The target is a bacterial nucleotide pyrophosphohydrolase, or possibly one domain of it. Its site is a largely helical surface, rich in acidic side chains with some hydrophobic ones among them. The binder is a nanobody (VHH), numbered sequentially along its chain rather than by an antibody scheme.

Target sequence: MKGIYNGKDYFELEALVESWSEDRGILDKATPMAQALKTLEETTELCVAVNSEDRIEIIDSIGDILVTLIIQCQLQDLKIEQCLESAYKVIAKRKGKMINGQFVKEESLPEGMVAGDDIPDDYRMD

Starting nanobody: DVQLQESGGGLVQAGGSLRLSCAASGSGFKFNNAGWWRQAPGKEREFVARIRSRGRIDLADSVKGRFTISIDSAENTLALQMNRLKPEDTAVYYCFAARPESYWGQGTQVTVSS

Folding the sequences together gives this model.
């Protein structure tokens, strides 16, 4: 965890969300596609919150996205850390450049641009 | 007001076995998404074993093939069967459950002598 947050750690919160989803019957009734569409909805809400610079809504939207991803992992019989590790193995060696506020991987750069070896700090969580 | 209490710890020789049990005080509590963590002297607490939703089991690599985790629904207890114990398994073992709050037990000492 970053900053001054002193609440429950991530693994405790993940377990609570998993228990909550099971108690609600989500695992027996939801579909993977419906849950993926929920993630898209929550991501859209994050975009709105970022545009309005509403810190409370940003926190809520990021949390809601995480909840939808935890539930998707339950539906898919995956561990969320397995998914994250798979992605990290790729990005740990990825080269690229920041363009217009987004990290653009090397194979997507305009011809003639050169990437560095490291992921920029401004791309990572503070 | 749920409280978790571990039992079954103790001293055992290397190669031996122990069975840890975790019981809950409080009416209406049923074990679900629950597990075991351990902490050796001078080290950080580490994951050992967990039963997740739909009964999916996660085990730390260091205990795979030696430890088995289960829930006894009739007795409403969480168990950890530890076989082929090694000195490096020496630690305080903590029971954890996440429903509807996160709960931790007080811990039980397991000591494996060489």

All structures and binding changes here are computed, and none is measured in the lab. Each mutant is made from the baseline, the best design so far, and compared with it.

Carrying R52->Y in CDR2, the binder is predicted to bind worse than the baseline. The arginine forms salt bridges with the target's E14, E18 and E81, while the mutant cannot be placed on the target with confidence. A neutral ring is probably a poor substitute for a positive charge among these glutamates.

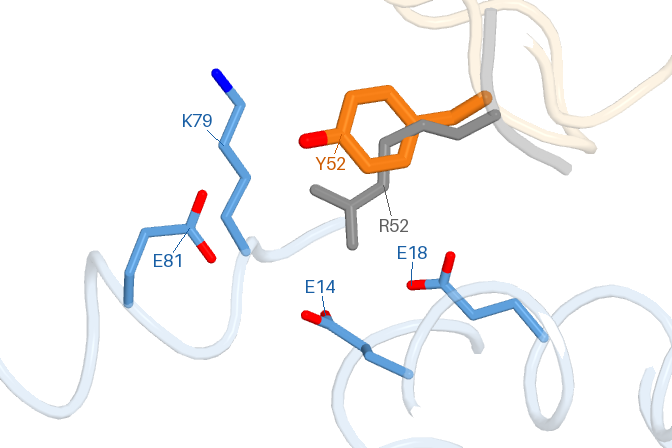
R52->Y near the target's E14, E18 and E81, with the old side chain in gray, the new one in orange and target residues in blue. Dashes in these pictures mark polar contacts in a single prediction; the text counts only contacts that most of the models share.

N33->S in CDR1 is evaluated for its effect on binding, and the prediction is unfavorable. The asparagine rests on the target's A15 and hydrogen-bonds to its backbone and to E18. The mutant has no reliable modelled position, so its contacts are unknown, but serine may be too short to span the same partners.

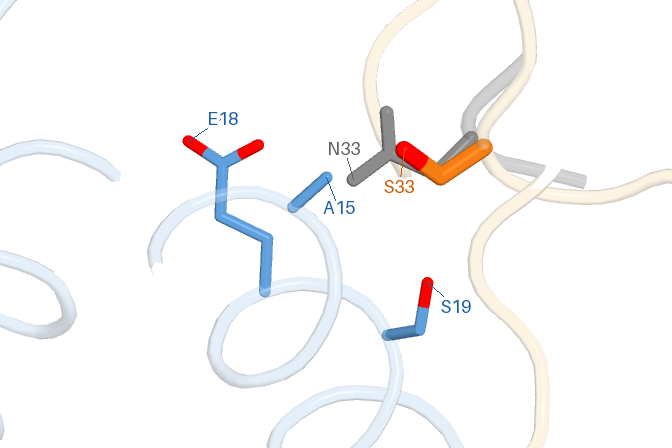
N33->S with the target's A15, E18 and S19.

With R52->G and D58->E together in CDR2, the binder is expected to be much weaker than the baseline. Glycine removes the side chain that pairs with the target's glutamates. The other edit lengthens an acid that pairs with the target's K79 but also lies near the like-charged E81. The docking is uncertain, and the two effects cannot be separated.

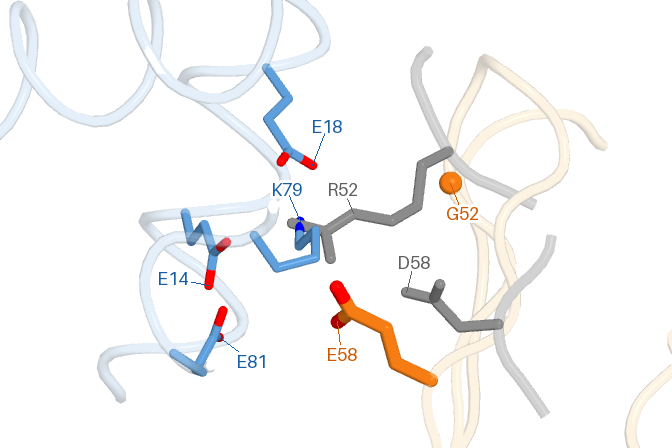
R52->G and D58->E with the target's E14, E18, K79 and E81.

Against the target, the CDR1 mutant N32->L is predicted to outperform the baseline. Asparagine's hydrogen bond to the target's E22 gives way to leucine packing against S19 and E22. Even polar residues have carbon atoms to pack on, and covering them apparently outweighs both that bond and the salt bridge lost between the binder's R50 and the target's E18. L32 joins the baseline.

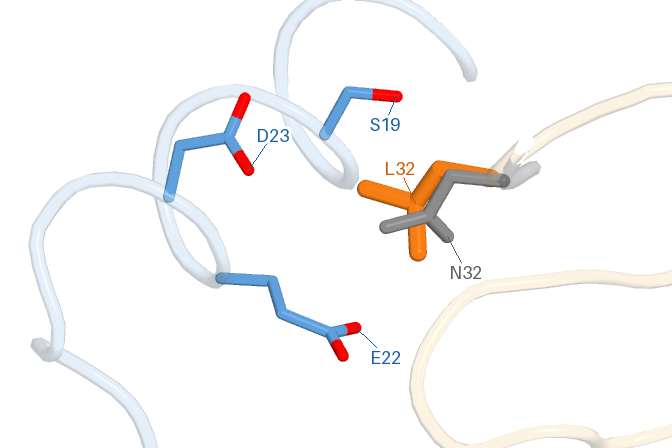
N32->L with the target's S19, E22 and D23.

Carrying L32->S, the binder has weaker predicted binding than the baseline. Serine makes no lasting contact where leucine lies against the target's S19 and E22. Nearby hydrogen bonds rearrange, with the binder's N33 moving from the target's E18 to S19, and its S53 from Q74 to E22. These new bonds do not seem to replace leucine's packing.

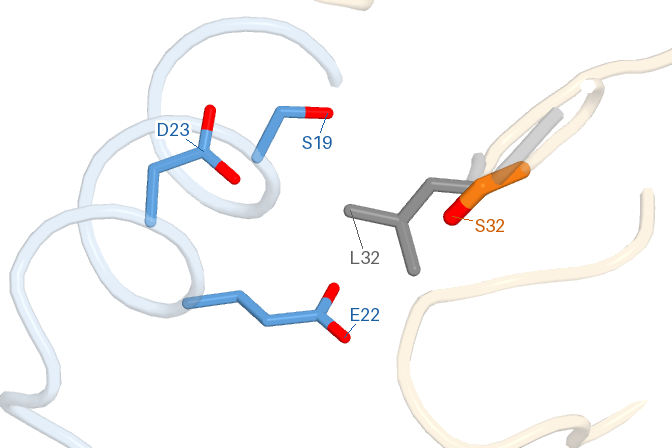
L32->S with the target's S19, E22 and D23.

The pair N33->V and S53->M is evaluated, and the computed effect is strongly unfavorable. In the baseline, N33 hydrogen-bonds to the target's E18, and S53 in CDR2 to its Q74. Neither hydrophobic replacement can keep such a bond, which may explain the loss. No dependable arrangement of the complex emerges, and neither edit can be singled out.

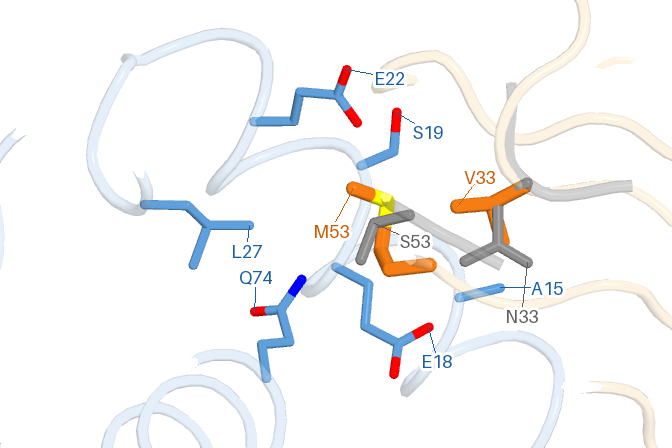
N33->V and S53->M with the target's A15, E18, E22 and Q74.

With S102->V in CDR3, the binder is expected to be stronger than the baseline. Serine touches and hydrogen-bonds to the target's E12, whereas valine packs against K8, E12 and L16. A small hydrophobic group plausibly suits a patch made of a leucine and the carbon stems of charged residues. The binder's E101 loses its salt bridge to the target's K8, while its R99 gains packing on S19. V102 is carried forward.

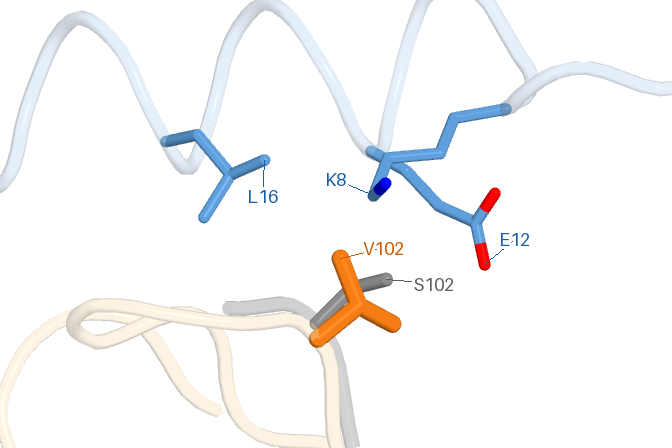
S102->V with the target's K8, E12 and L16.

Against the target, the mutant combining L32->S and R56->H is predicted to perform worse than the baseline. Position 32 again loses its packing. In CDR2, R56 pairs with the target's D77, bonds to the backbone of L78 and lies along L78 and K79, but histidine only grazes K79. Since L32->S is already unfavorable alone, this says little about the histidine.

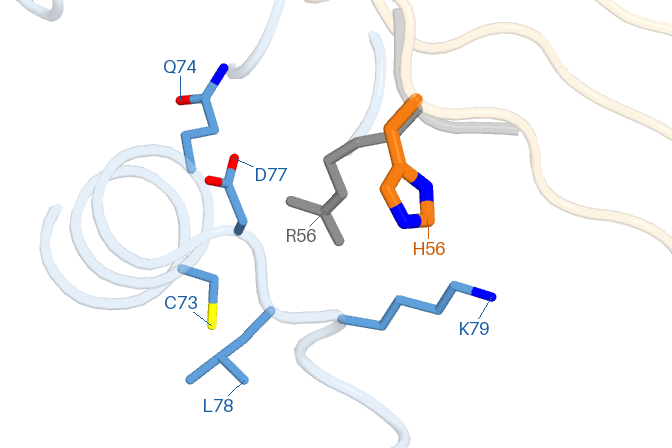
R56->H with the target's D77, L78 and K79.

Carrying R52->H and R99->N, the binder is predicted to bind far worse than the baseline. Histidine offers only a hydrogen bond to the target's E18 in place of arginine's salt bridges. In CDR3, R99 pairs with the target's D23 and packs on S19, which asparagine hardly reaches. Removing both positive charges from an acidic interface is a likely cause, though the share of each is unknown.

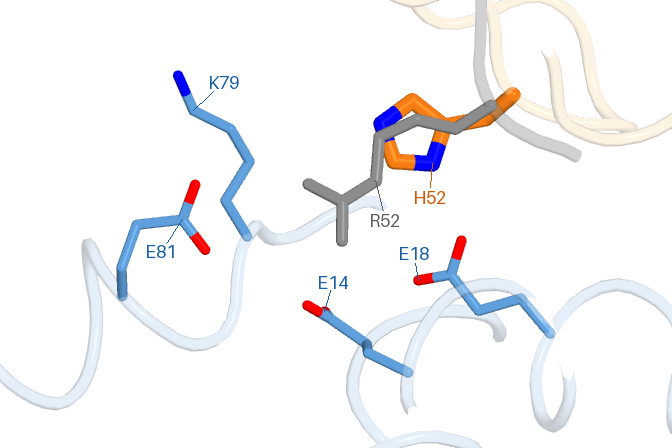
R52->H with the target's E14, E18 and E81.

S53->T and P100->Y are evaluated together, and the prediction is favorable. Threonine keeps serine's hydrogen bond to the target's Q74 and, with its extra methyl group, packs on E18 and E22. Tyrosine in CDR3 only brushes the target's L16 and D23, little more than proline does. The binder's R54 also gains salt bridges to the target's E22 and D28. The visible gains lie mainly in CDR2, but neither edit is tested alone, and both enter the baseline.

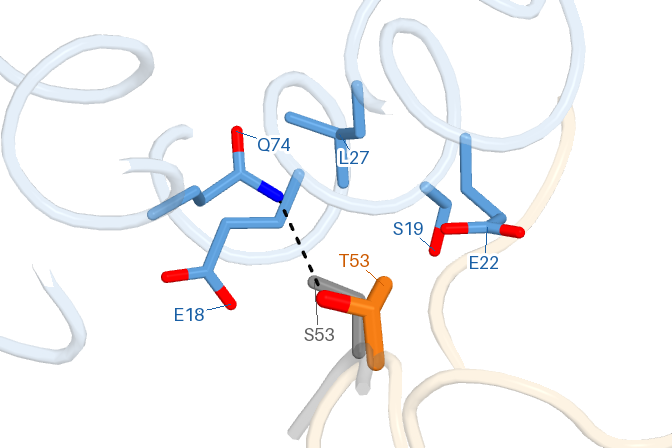
S53->T with the target's E18, E22 and Q74.

With R54->S in CDR2, the binder is probably weaker than the baseline, according to the prediction. Arginine lies against the target's E22 and pairs with both E22 and D28, while serine holds no consistent contact. The binder's R50 and R52 pick up salt bridges elsewhere, but these apparently cannot make up for losing a long, positive side chain here.

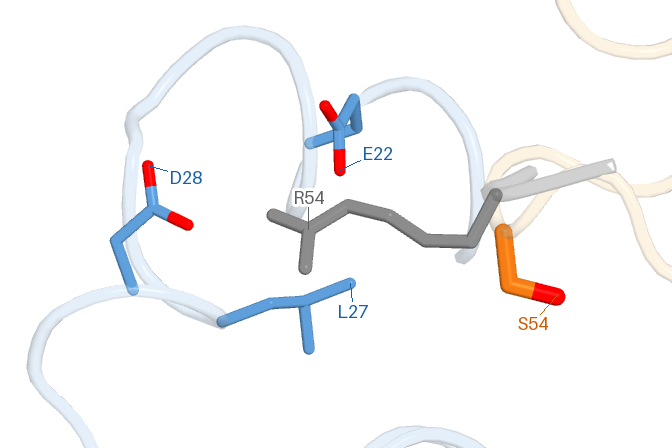
R54->S with the target's E22, L27 and D28.

Against the target, the D58->R mutant is computed to fall short of the baseline. Aspartate pairs with the target's K79 while sitting near the like-charged E81. Arginine reverses this, pairing with E81 and pressing against the like-charged K79. The result suggests that complementing K79 matters more, so added positive charge is not welcome everywhere on this acidic surface.

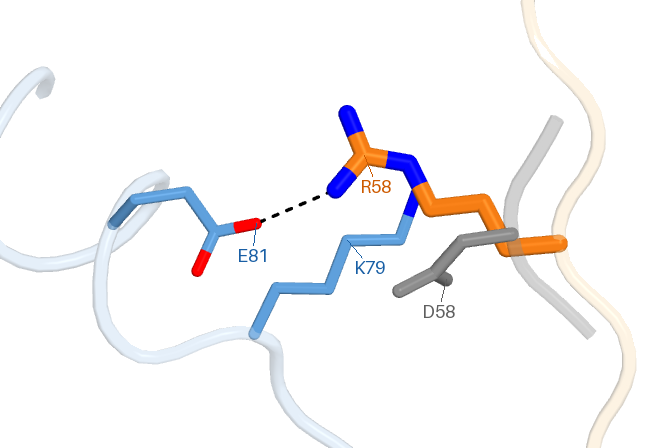
D58->R with the target's K79 and E81.

Carrying R99->K, the binder is predicted to bind far worse than the baseline. Lysine keeps the salt bridge to the target's D23 but loses the packing on S19, and the binder's L32 and Y100 form new contacts with D23. Arginine's broad, flat tip may fit in a way that charge alone cannot reproduce, although the contacts do not explain so large a drop.

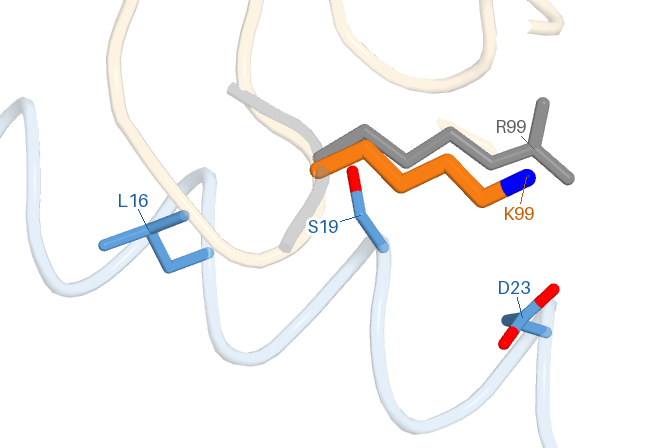
R99->K with the target's S19 and D23.

T53->I with R99->N is evaluated, and the computed effect is unfavorable. Isoleucine packs on the target's E18, S19 and E22 but has no hydroxyl for the bond to Q74. Asparagine gives up the salt bridge to the target's D23 and only skims L16 and S19. The binder's L32 also loses its packing on E22. Either edit could be responsible.

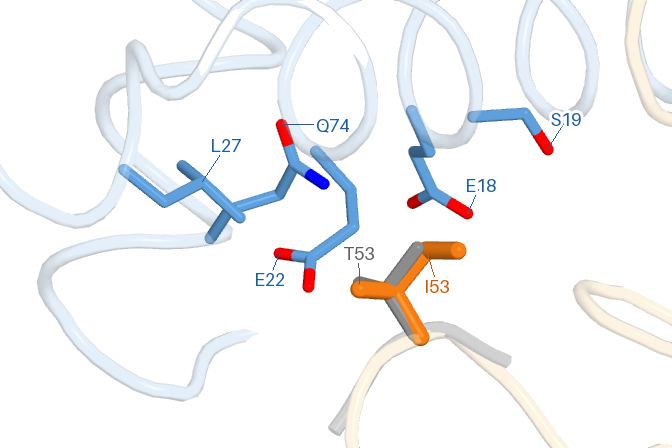
T53->I with the target's E18, S19, E22 and Q74.

With R56->V, the binder is expected to be no different in strength from the baseline. The salt bridge to the target's D77 disappears, and valine makes only glancing contact with K79. That bridge therefore seems to contribute little, a reminder that a charged pair in a model need not be an important one. The baseline keeps R56.

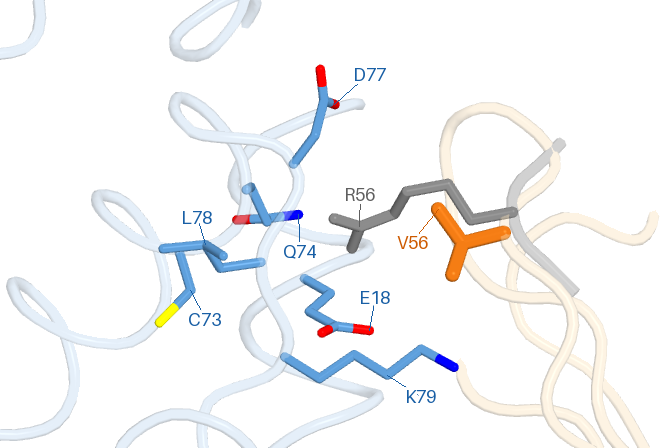
R56->V with the target's D77 and K79.

Against the target, the CDR3 mutant F96->I is predicted to do worse than the baseline. Phenylalanine packs on the target's F11, whereas isoleucine finds no stable contact. Hydrophobic character alone appears insufficient, and the position probably needs the reach and flat face of the ring.

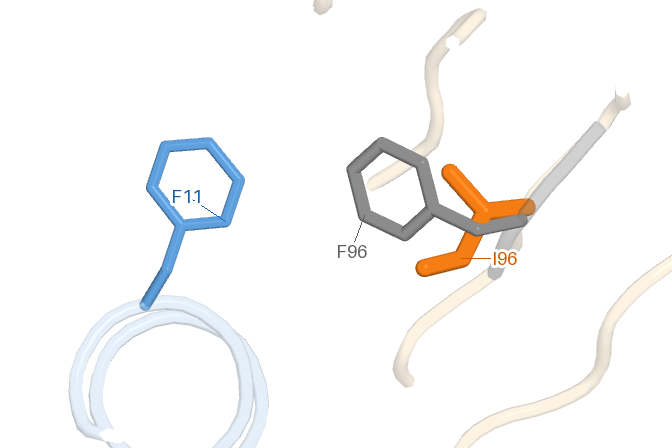
F96->I with the target's F11.

Carrying Y100->K and V102->I, the binder has poorer predicted binding than the baseline. Lysine stays marginal, brushing the target's L16 and forming no salt bridge to D23. Isoleucine packs on the same target residues as valine, K8, E12 and L16. The binder's R99 loses its packing on the target's S19, as in the R99->K mutant. That may matter, but it cannot be traced to either edit.

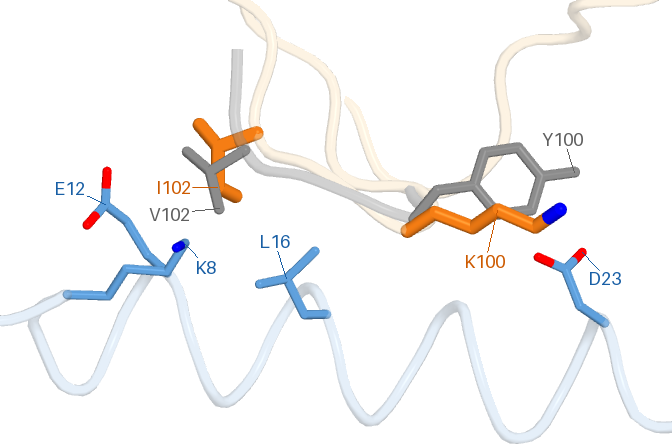
Y100->K and V102->I with the target's K8, E12, L16 and D23.

R54->K is evaluated for its effect on binding, and the prediction is neutral. Lysine preserves the salt bridges to the target's E22 and D28, and packs on L27 instead of E22. Set beside the serine mutant, this suggests that a long, positive side chain is what counts here. The baseline keeps R54.

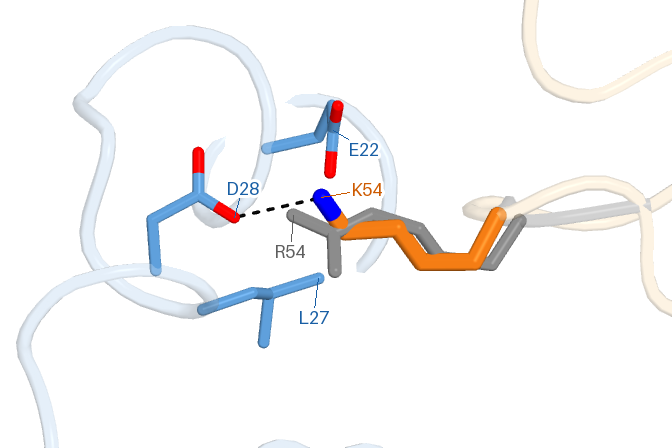
R54->K with the target's E22, L27 and D28.

The best design overall carries N32->L, S53->T, P100->Y and S102->V. It is predicted to bind far better than the starting nanobody, and its modelled interface is of moderate confidence.

Final nanobody: DVQLQESGGGLVQAGGSLRLSCAASGSGFKFLNAGWWRQAPGKEREFVARIRTRGRIDLADSVKGRFTISIDSAENTLALQMNRLKPEDTAVYYCFAARYEVYWGQGTQVTVSS

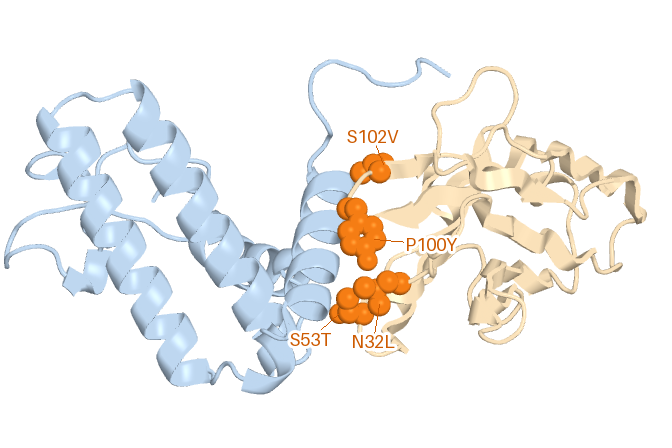
The whole final complex, with the target in pale blue, the binder in pale orange and the side chains that differ from the start as orange spheres.

For this target, the predictions favor well-placed positive charges on the binder. They favor arginine at 52, facing the target's E14 and E18, arginine rather than lysine at 99, facing S19 and D23, and either of the two at 54, facing E22 and D28. Position 58 does better with aspartate opposite the target's K79, while position 56 can give up its charge.

Around those charges, the predictions favor close packing: leucine at binder position 32 against the target's S19 and E22, phenylalanine at 96 against F11, and valine at 102 against K8, E12 and L16. Asparagine at 33 is preferred beside the target's A15 and E18. Threonine at 53 combines packing with a hydrogen bond to the target's Q74, though its benefit is seen only together with Y100. The framework residues W37 and W104 contact the target's F11 and E12, respectively, and remain untested.

The changes to avoid, on these predictions, are replacing R52 or R99, shrinking position 32, 33 or 54 to serine, trading the ring at 96 for isoleucine, and reversing the charge at 58. Hydrophobic replacements that remove the hydrogen bonds at 33 or 53 also fare poorly, though they appear only in combined edits.